# An antibody Fv against Group-specific protein

The target is a short chain annotated as Group-specific protein, possibly one domain of a larger protein. Its site comprises a central helix and the following loop, together with the last helix and the C-terminal tail.

Target sequence: MLKVQIDETEFQRLCRDRIADLVKEVEAELVFWDSAELKKRTCMSWNTIQELFFFDPRFPKRKIGSKWYFPARETRRFLEQWLIEQPML

Starting Fv: VH: QVQLVQSGAEVKKPGSSVKVSCKASGGSFTNSPYSWVRQAPGQGLEYLGYIFLAVDLTRYNQKFKGRVTITADKSTSTAYMELSSLRSEDTAVYYCARVLLRSGTKRQDNYWGQGTMVTVSS VL: DVVMTQSPLSLPVTLGQPASISCRSSQSLLDSNGINQLYWFQQRPGQSPRRLIYKASNRASGVPDRFSGSGSGTDFTLKISRVEAEDVGVYYCMQQLTSNPTFGQGTKLEIK

Predicted structure:
Amino acid sequence: MLKVQIDETEFQRLCRDRIADLVKEVEAELVFWDSAELKKRTCMSWNTIQELFFFDPRFPKRKIGSKWYFPARETRRFLEQWLIEQPML
Amino acid sequence: QVQLVQSGAEVKKPGSSVKVSCKASGGSFTNSPYSWVRQAPGQGLEYLGYIFLAVDLTRYNQKFKGRVTITADKSTSTAYMELSSLRSEDTAVYYCARVLLRSGTKRQDNYWGQGTMVTVSS
Amino acid sequence: DVVMTQSPLSLPVTLGQPASISCRSSQSLLDSNGINQLYWFQQRPGQSPRRLIYKASNRASGVPDRFSGSGSGTDFTLKISRVEAEDVGVYYCMQQLTSNPTFGQGTKLEIK
């Protein structure tokens, strides 16, 4: 009972639903996120963010003074692409 | 040092279930995806699915949907794969594998358990 | 599913000589960022598989530089510049472009 193309799309959709909920909130509210907002919207600790994607050259981060800021639209786009690109094997 | 240690070999009857464990050491347990791959005797590799706790994702090869369940226990750093309604064609070595994801580098180290033989026979 | 076709399926090689394994996919493996989601694995006799090459051309940690991967789109090649006795085993290509990764049939490398 293999429906790989349809079920593959369902798994991709489930993966993206968590990030898409985050993206929807961003478009409704803020132009920039600070570090606390990034943690809240991803449901990740700062250590997790640093380990998984913070140092990716494509991750849109801006340092203003001593704080990091993340453009909401660019960050949403990056997270969607980043997740799809991660090898599971 | 990163290591994956799997549970021991199992002999099962058709219609029963098997649950294979994969205990991880080294690195963050939640920040790595854990995949399951099987290999029937004399055959190639077949992907079963994965779990990736940091992004709250579990996925299955649709060929096995409804029969395979992949879970993890953070407190013991152990991933599990359960296959139900076993048939003789499910006789295989079952492997867990892990990817250590690291931000800022293209290097992504990949580690495999030693494999668990599951034999399904009447 | 994406079908992965390897050739040859059996590859006898003299020690010290080059070896080449071909992998063809039924669809392009380029992702939206232009990265080929093609991977090579080695399984020595009696051992678990190990990853040799990720994203078509990048050697995994601890893999000797006599191994190299190349290709793009649908056609990929694994090369061993000088085969050593420890290279005996089965080699698999695999795609991870889709959410259902698929393997090639395997190529058994043997020493003549």

All structures and binding effects here come from computation, not experiment. Binder residues are marked HC (heavy chain) or LC (light chain), and unmarked residues are the target's. Numbering is sequential along each chain, not an antibody scheme. Each variant is built on and compared with the parent, the best design so far.

## CDR-L1 and the last helix

Variant 1 makes LC D31T and LC N33S. The aspartate lies near the like-charged E85, while the asparagine hydrogen-bonds to E85 and packs against it. The variant outperforms the start in silico and becomes the parent. The pose shifts, LC S33 keeps the hydrogen bond and LC I35 now rests on E85. Relief of charge repulsion is a likely reason, though neither edit is tested alone.

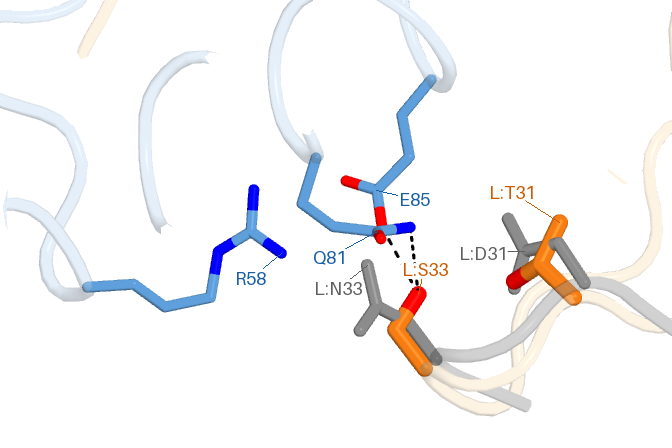
LC D31T and LC N33S near Q81 and E85, with old side chains gray, new ones orange and target residues blue. Only one of the repeated predictions is pictured each time, with dashes for its possible hydrogen bonds; only those that persist from model to model count as bonds in the text.

## CDR-H2, CDR-H3 and the two target segments

Variant 2 combines HC Y50N, HC F52L, HC L57W and HC S103N. Both aromatics pack against M88, and the leucine has no stable contact. The serine nestles against E51, L52, F53 and F55, hydrogen-bonding to the backbone of Q50, E51 and F55. Computed binding drops sharply, and no reliable pose emerges. Stripping the aromatic cover from M88 may contribute.

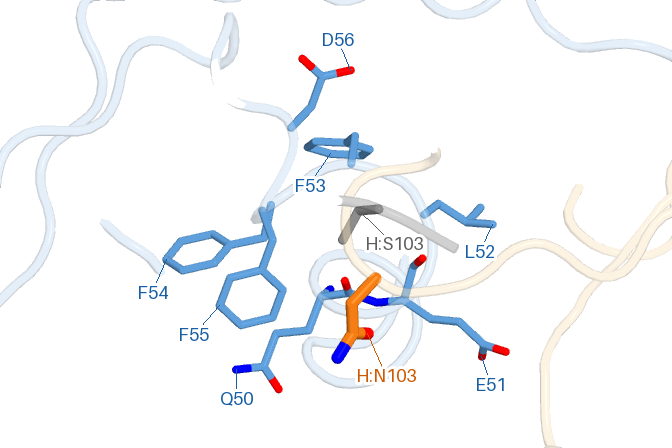
HC S103N, overlaid on the parent's pose, beside Q50 through D56.

Variant 3 pairs HC F52W, at a ring touching M88, with LC S32E, at a serine grazing Q81. Computed binding is essentially unchanged, and the parent stays. The larger indole reaches L52, W82, L83 and Q86 as well as M88. Either this adds little, or the new acid in the loop facing E85 offsets it.

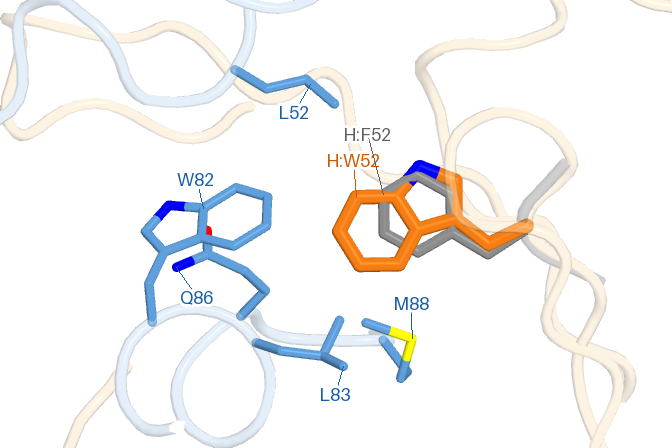
HC F52W with L52, W82, L83, Q86 and M88.

Variant 4 carries HC S103A, HC N110S, LC L97I and LC S99D. HC S103 holds the central segment's backbone, HC N110 brushes L89, LC S99 brushes Q5, and LC L97 has no regular partner. It underperforms the parent in silico by a wide margin. In a shifted pose, the alanine only skims T48 and E51, LC D99 meets I84, and CDR-H2 loses contacts with M88 and L83. The shift probably matters, but cannot be pinned on one edit.

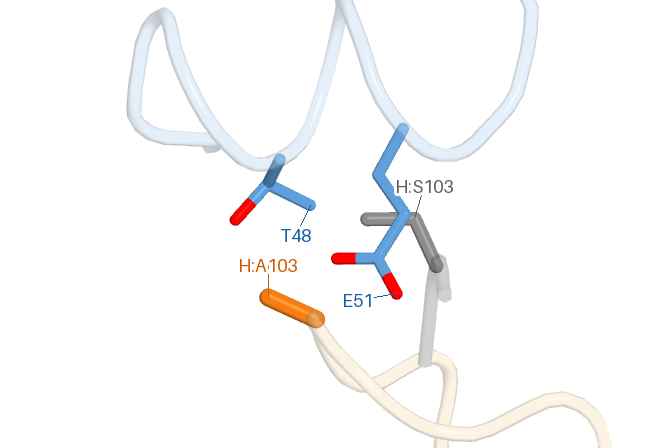
HC S103A near T48 and E51, with the parent overlaid on the new pose.

Variant 5 introduces HC R59G, HC S103G, HC G104D and LC S33N. Beside the backbone-bound HC S103, HC G104 lightly touches F55 and D56; HC R59 grazes Q5 and D7, and LC S33 bonds to E85. Computed binding goes down. HC D104 packs against F55 and LC N33 still bonds to E85, but HC G103 retains only the main-chain bond to E51. Lost side-chain contacts and a more flexible loop are plausible causes.

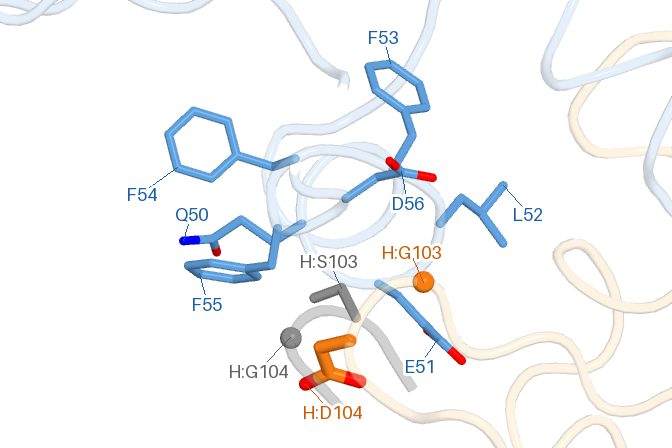
HC S103G and HC G104D along Q50 through D56.

Variant 6 places aromatics at two lightly engaged positions: HC G104W, next to F55 and D56, and LC Q37Y, next to I84 and E85. Computed binding falls steeply. The complex cannot be modelled with confidence, so crowding by either ring is only a guess.

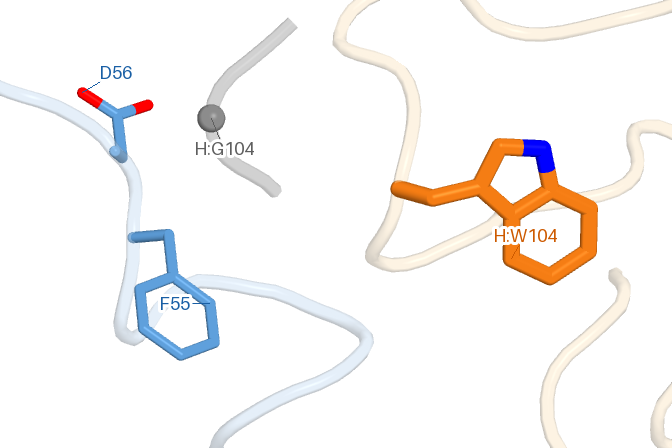
HC G104W near F55 and D56, overlaid on the parent's pose.

Variant 7 makes HC L100I, HC Q108S, HC N110S and LC T31N. The glutamine lies against P87, the asparagine skims L89, the threonine skims Q81 and E85, and the leucine has no lasting contact. This set underperforms in silico. LC N31 gains a hydrogen bond to E85, but HC S108 hardly reaches P87, HC F52 trades M88 for W82, and LC I35 leaves E85. Looser packing on the tail may outweigh the new bond.

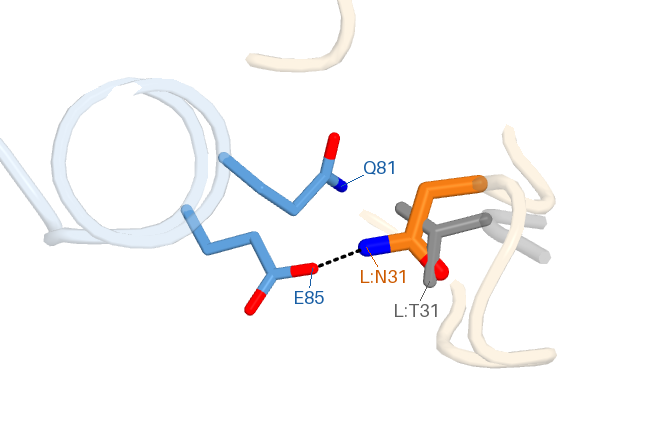
LC T31N near Q81 and E85, with the parent overlaid on the new pose.

Variant 8 enlarges the CDR-H3 tip with HC S103W and HC G104L, replacing the serine tucked against L52 and F53 and the glycine beside F55. Computed binding declines. Both new side chains touch F55, and the tryptophan bonds to the E51 and F55 backbone, yet it lies on D56 and P57 instead of L52 and F53. It seems too large for the serine's niche.

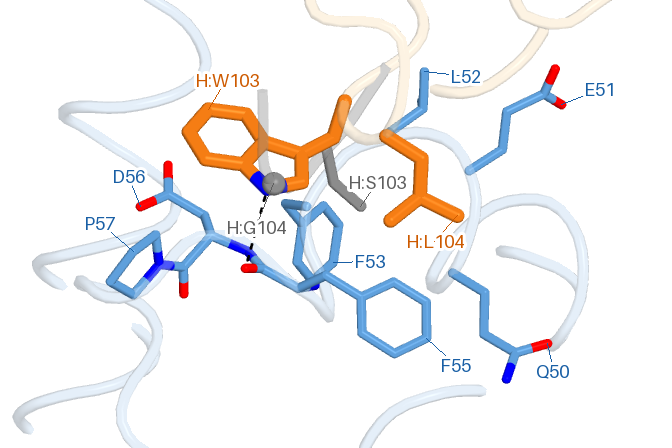
HC S103W and HC G104L with E51, L52, F53, F55, D56 and P57.

## The rim and the surroundings of M88

Variant 9 has HC R59Q, at the arginine grazing Q5 and D7, and LC I35R, at the isoleucine resting on E85. It ties with the parent in silico and is not kept. LC R35 still packs against E85, joined by LC Q37 and LC K55, but also approaches the target's R58. Attraction and repulsion may cancel.

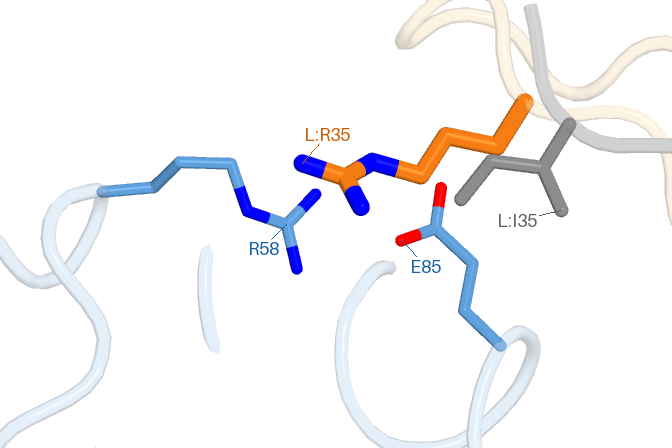
LC I35R with the target's R58 and E85.

Variant 10 combines HC D56G, HC L57I, HC S103G and LC T31S. The first two positions lack stable contacts, the serine grips the central segment, and the threonine brushes Q81 and E85. The variant underperforms in silico. HC I57 picks up L83, but HC G103 again keeps only its main-chain bond to E51. The echo of variant 5 suggests that this position needs a side chain.

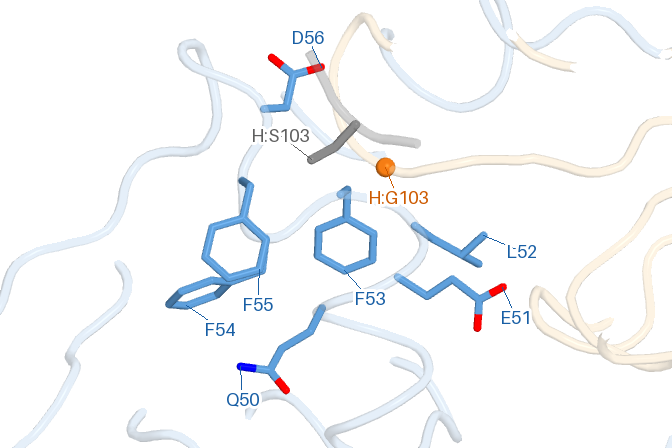
HC S103G beside Q50 through D56.

Variant 11 makes HC N31Q and HC Y50K. The asparagine hydrogen-bonds to T48 and E51, and the tyrosine covers M88. Computed binding goes far down, with no dependable pose to inspect. A longer amide could misalign those bonds, and a charged lysine is probably a poor partner for methionine.

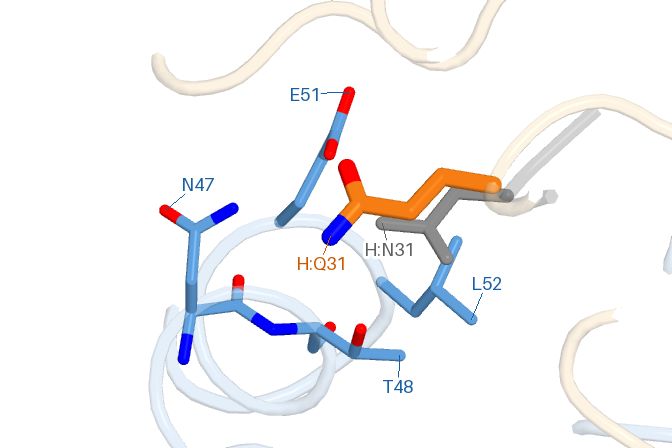
HC N31Q near N47, T48, E51 and L52, overlaid on the parent's pose.

Variant 12 removes the hydroxyl of that tyrosine with HC Y50F and replaces a hydrogen-bond partner of E85 with LC S33H. Computed binding stays about level, and the parent remains. The pose shifts, with the phenylalanine on M88 and F11 and the histidine against Q81, without the E85 bond. The ring at HC 50 appears to matter more than its hydroxyl.

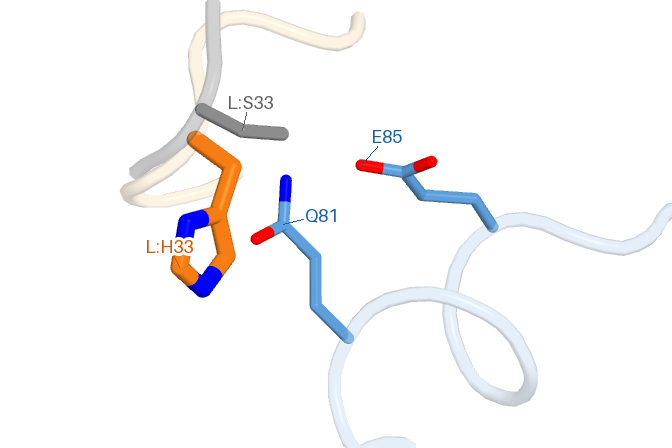
LC S33H near Q81 and E85, with the parent overlaid on the new pose.

Variant 13 joins HC F52W, over M88, to HC A54V, where the alanine just reaches M44, T48 and L52. Computed binding goes up, and both edits carry forward. The indole spans W82, L83, Q86 and M88, while the valine's contacts remain light. Broader hydrophobic burial is a likely reason, although variant 3 shows that the tryptophan does not guarantee a gain.

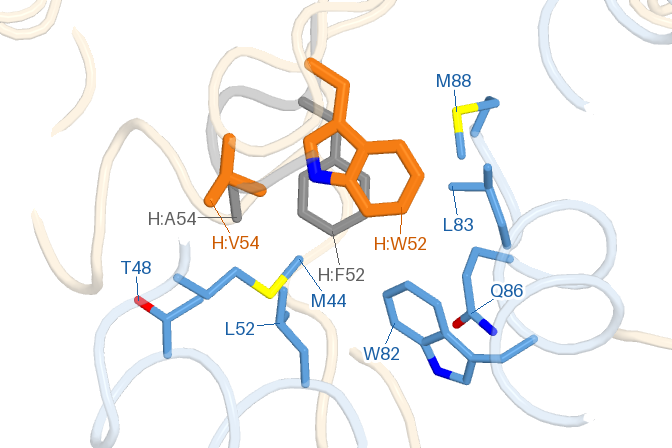
HC F52W and HC A54V with M44, L52, W82, L83, Q86 and M88.

## The CDR-H3 tip, CDR-H1 and the tail pocket

Variant 14 carries HC S28T, HC L101I, HC S103A and HC G104R. HC S28 grazes E51, HC L101 packs against L52 and P87, HC S103 bonds along the central backbone, and HC G104 skims F55 through P57. It outperforms the parent in silico and replaces it. The alanine gives up the hydroxyl's bonds but keeps the E51 main-chain bond and packing on L52 and F53. HC I101 stays on L52, and HC R104 lies against F55. The hydroxyl is evidently dispensable here, and arginine on an aromatic ring may help, but no edit is isolated.

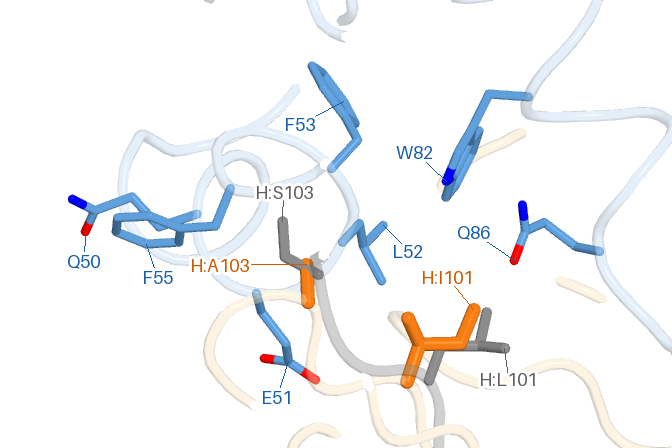
HC S103A and HC L101I with E51, L52, F53, F55, W82 and Q86.

Variant 15 introduces HC S35I, HC R104L, LC Y39W and LC K55A. The serine bonds to the M88 backbone, the arginine covers F55, the tyrosine meets P87 and the lysine brushes E85. It underperforms heavily in silico. HC L104 and LC W39 preserve their packing, and the latter bonds to the L89 backbone. HC I35 touches M88 and L89 but loses the hydrogen bond, and HC Y47 parts from L89. Crowding the tail and leaving its backbone partly unpaired could be responsible, as could removing two positive charges.

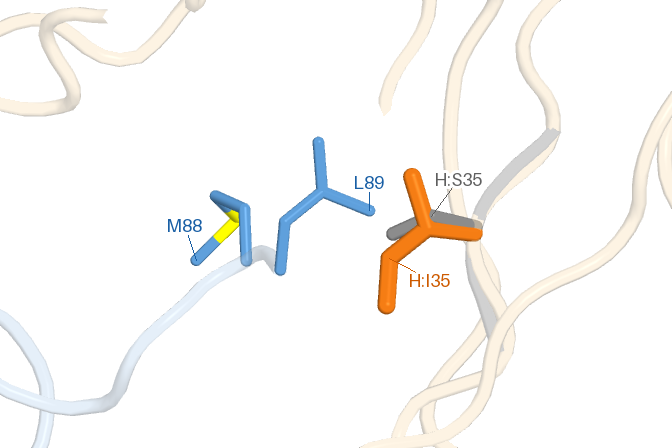
HC S35I with M88 and L89, the parent overlaid on the new pose.

Variant 16 makes HC A103V, at the alanine against L52 and F53, and LC I35V, at the isoleucine on E85. Computed binding goes down. HC V103 touches more of the central segment, but HC N31 loses its packing on E51 and LC V35 scarcely reaches E85. The branched valine may wedge the tip out of place, or the shortened LC side chain may carry the cost.

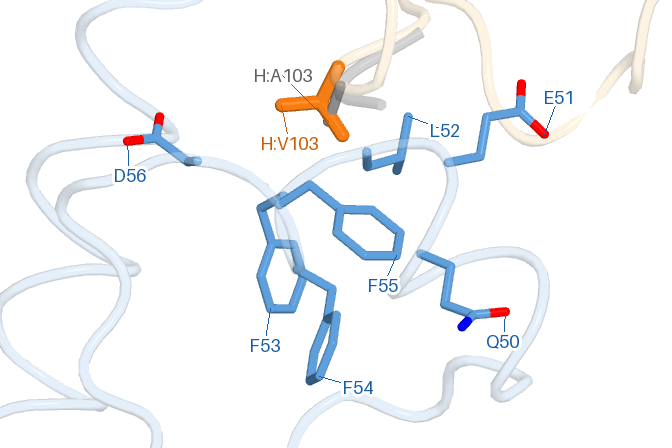
HC A103V along Q50 through D56.

Variant 17 combines HC N31V, HC Y50H, HC L57V and HC L100I. In the parent, these positions respectively bond to T48 and E51, cover M88, pack against L83 and graze E51. The result is a large fall in computed binding. HC V31 touches T48 and L52 without hydrogen bonds, HC V57 falls short of L83, and HC H50 offers M88 a smaller, more polar ring. HC Y47 and HC N110 also lose L89. These losses probably add up.

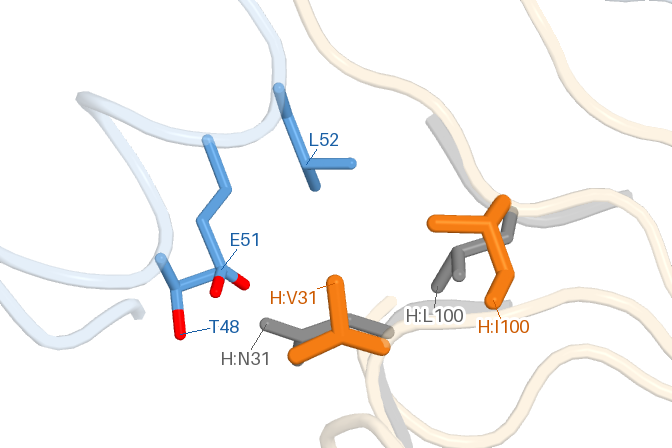
HC N31V and HC L100I near T48, E51 and L52.

## The whole interface

Variant 14 is the best design overall and far outperforms the start in silico, with a confidently predicted interface. It carries LC D31T, LC N33S, HC F52W, HC A54V, HC S28T, HC L101I, HC S103A and HC G104R.

Final Fv: VH: QVQLVQSGAEVKKPGSSVKVSCKASGGTFTNSPYSWVRQAPGQGLEYLGYIWLVVDLTRYNQKFKGRVTITADKSTSTAYMELSSLRSEDTAVYYCARVLIRARTKRQDNYWGQGTMVTVSS VL: DVVMTQSPLSLPVTLGQPASISCRSSQSLLTSSGINQLYWFQQRPGQSPRRLIYKASNRASGVPDRFSGSGSGTDFTLKISRVEAEDVGVYYCMQQLTSNPTFGQGTKLEIK

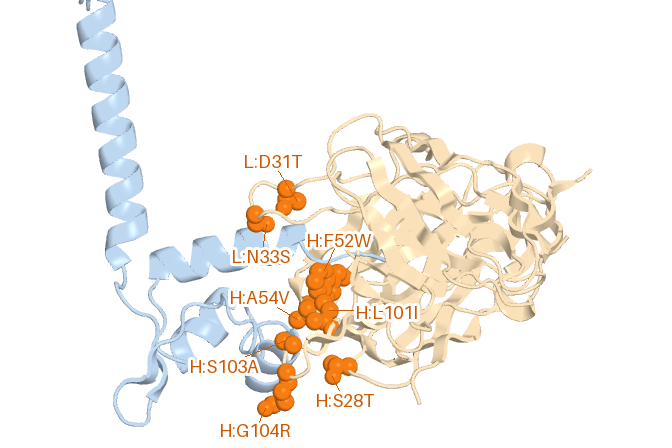
The final complex, with the target pale blue, the binder pale orange and side chains that differ from the start as orange spheres.

The predictions favor a binder that holds the target's tail between its two chains. Hydrophobic HC V37, HC Y47, HC W112, LC F41 and LC M94 surround L89, while polar HC S35, LC R51 and LC Q96 bond to the tail's backbone. LC Y39 and HC Q108 flank P87. Tyrosine or phenylalanine at HC 50 suits M88, and tryptophan at HC 52 paired with valine at HC 54 extends the hydrophobic patch toward W82, L83 and M44.

On the central segment, they favor asparagine at HC 31 for T48 and E51, an aliphatic residue at HC 101 for L52, and alanine or serine at HC 103 with its main chain bonded to E51. Arginine fits at HC 104, against F55. Near E85, small neutral polar residues suit LC 31 and LC 33.

The changes to avoid, all inferred from combined edits, are an acid at LC 31, glycine or anything larger than serine at HC 103, small or basic replacements at HC 50, and hydrophobic residues that remove the hydrogen bonds of HC 31 or HC 35.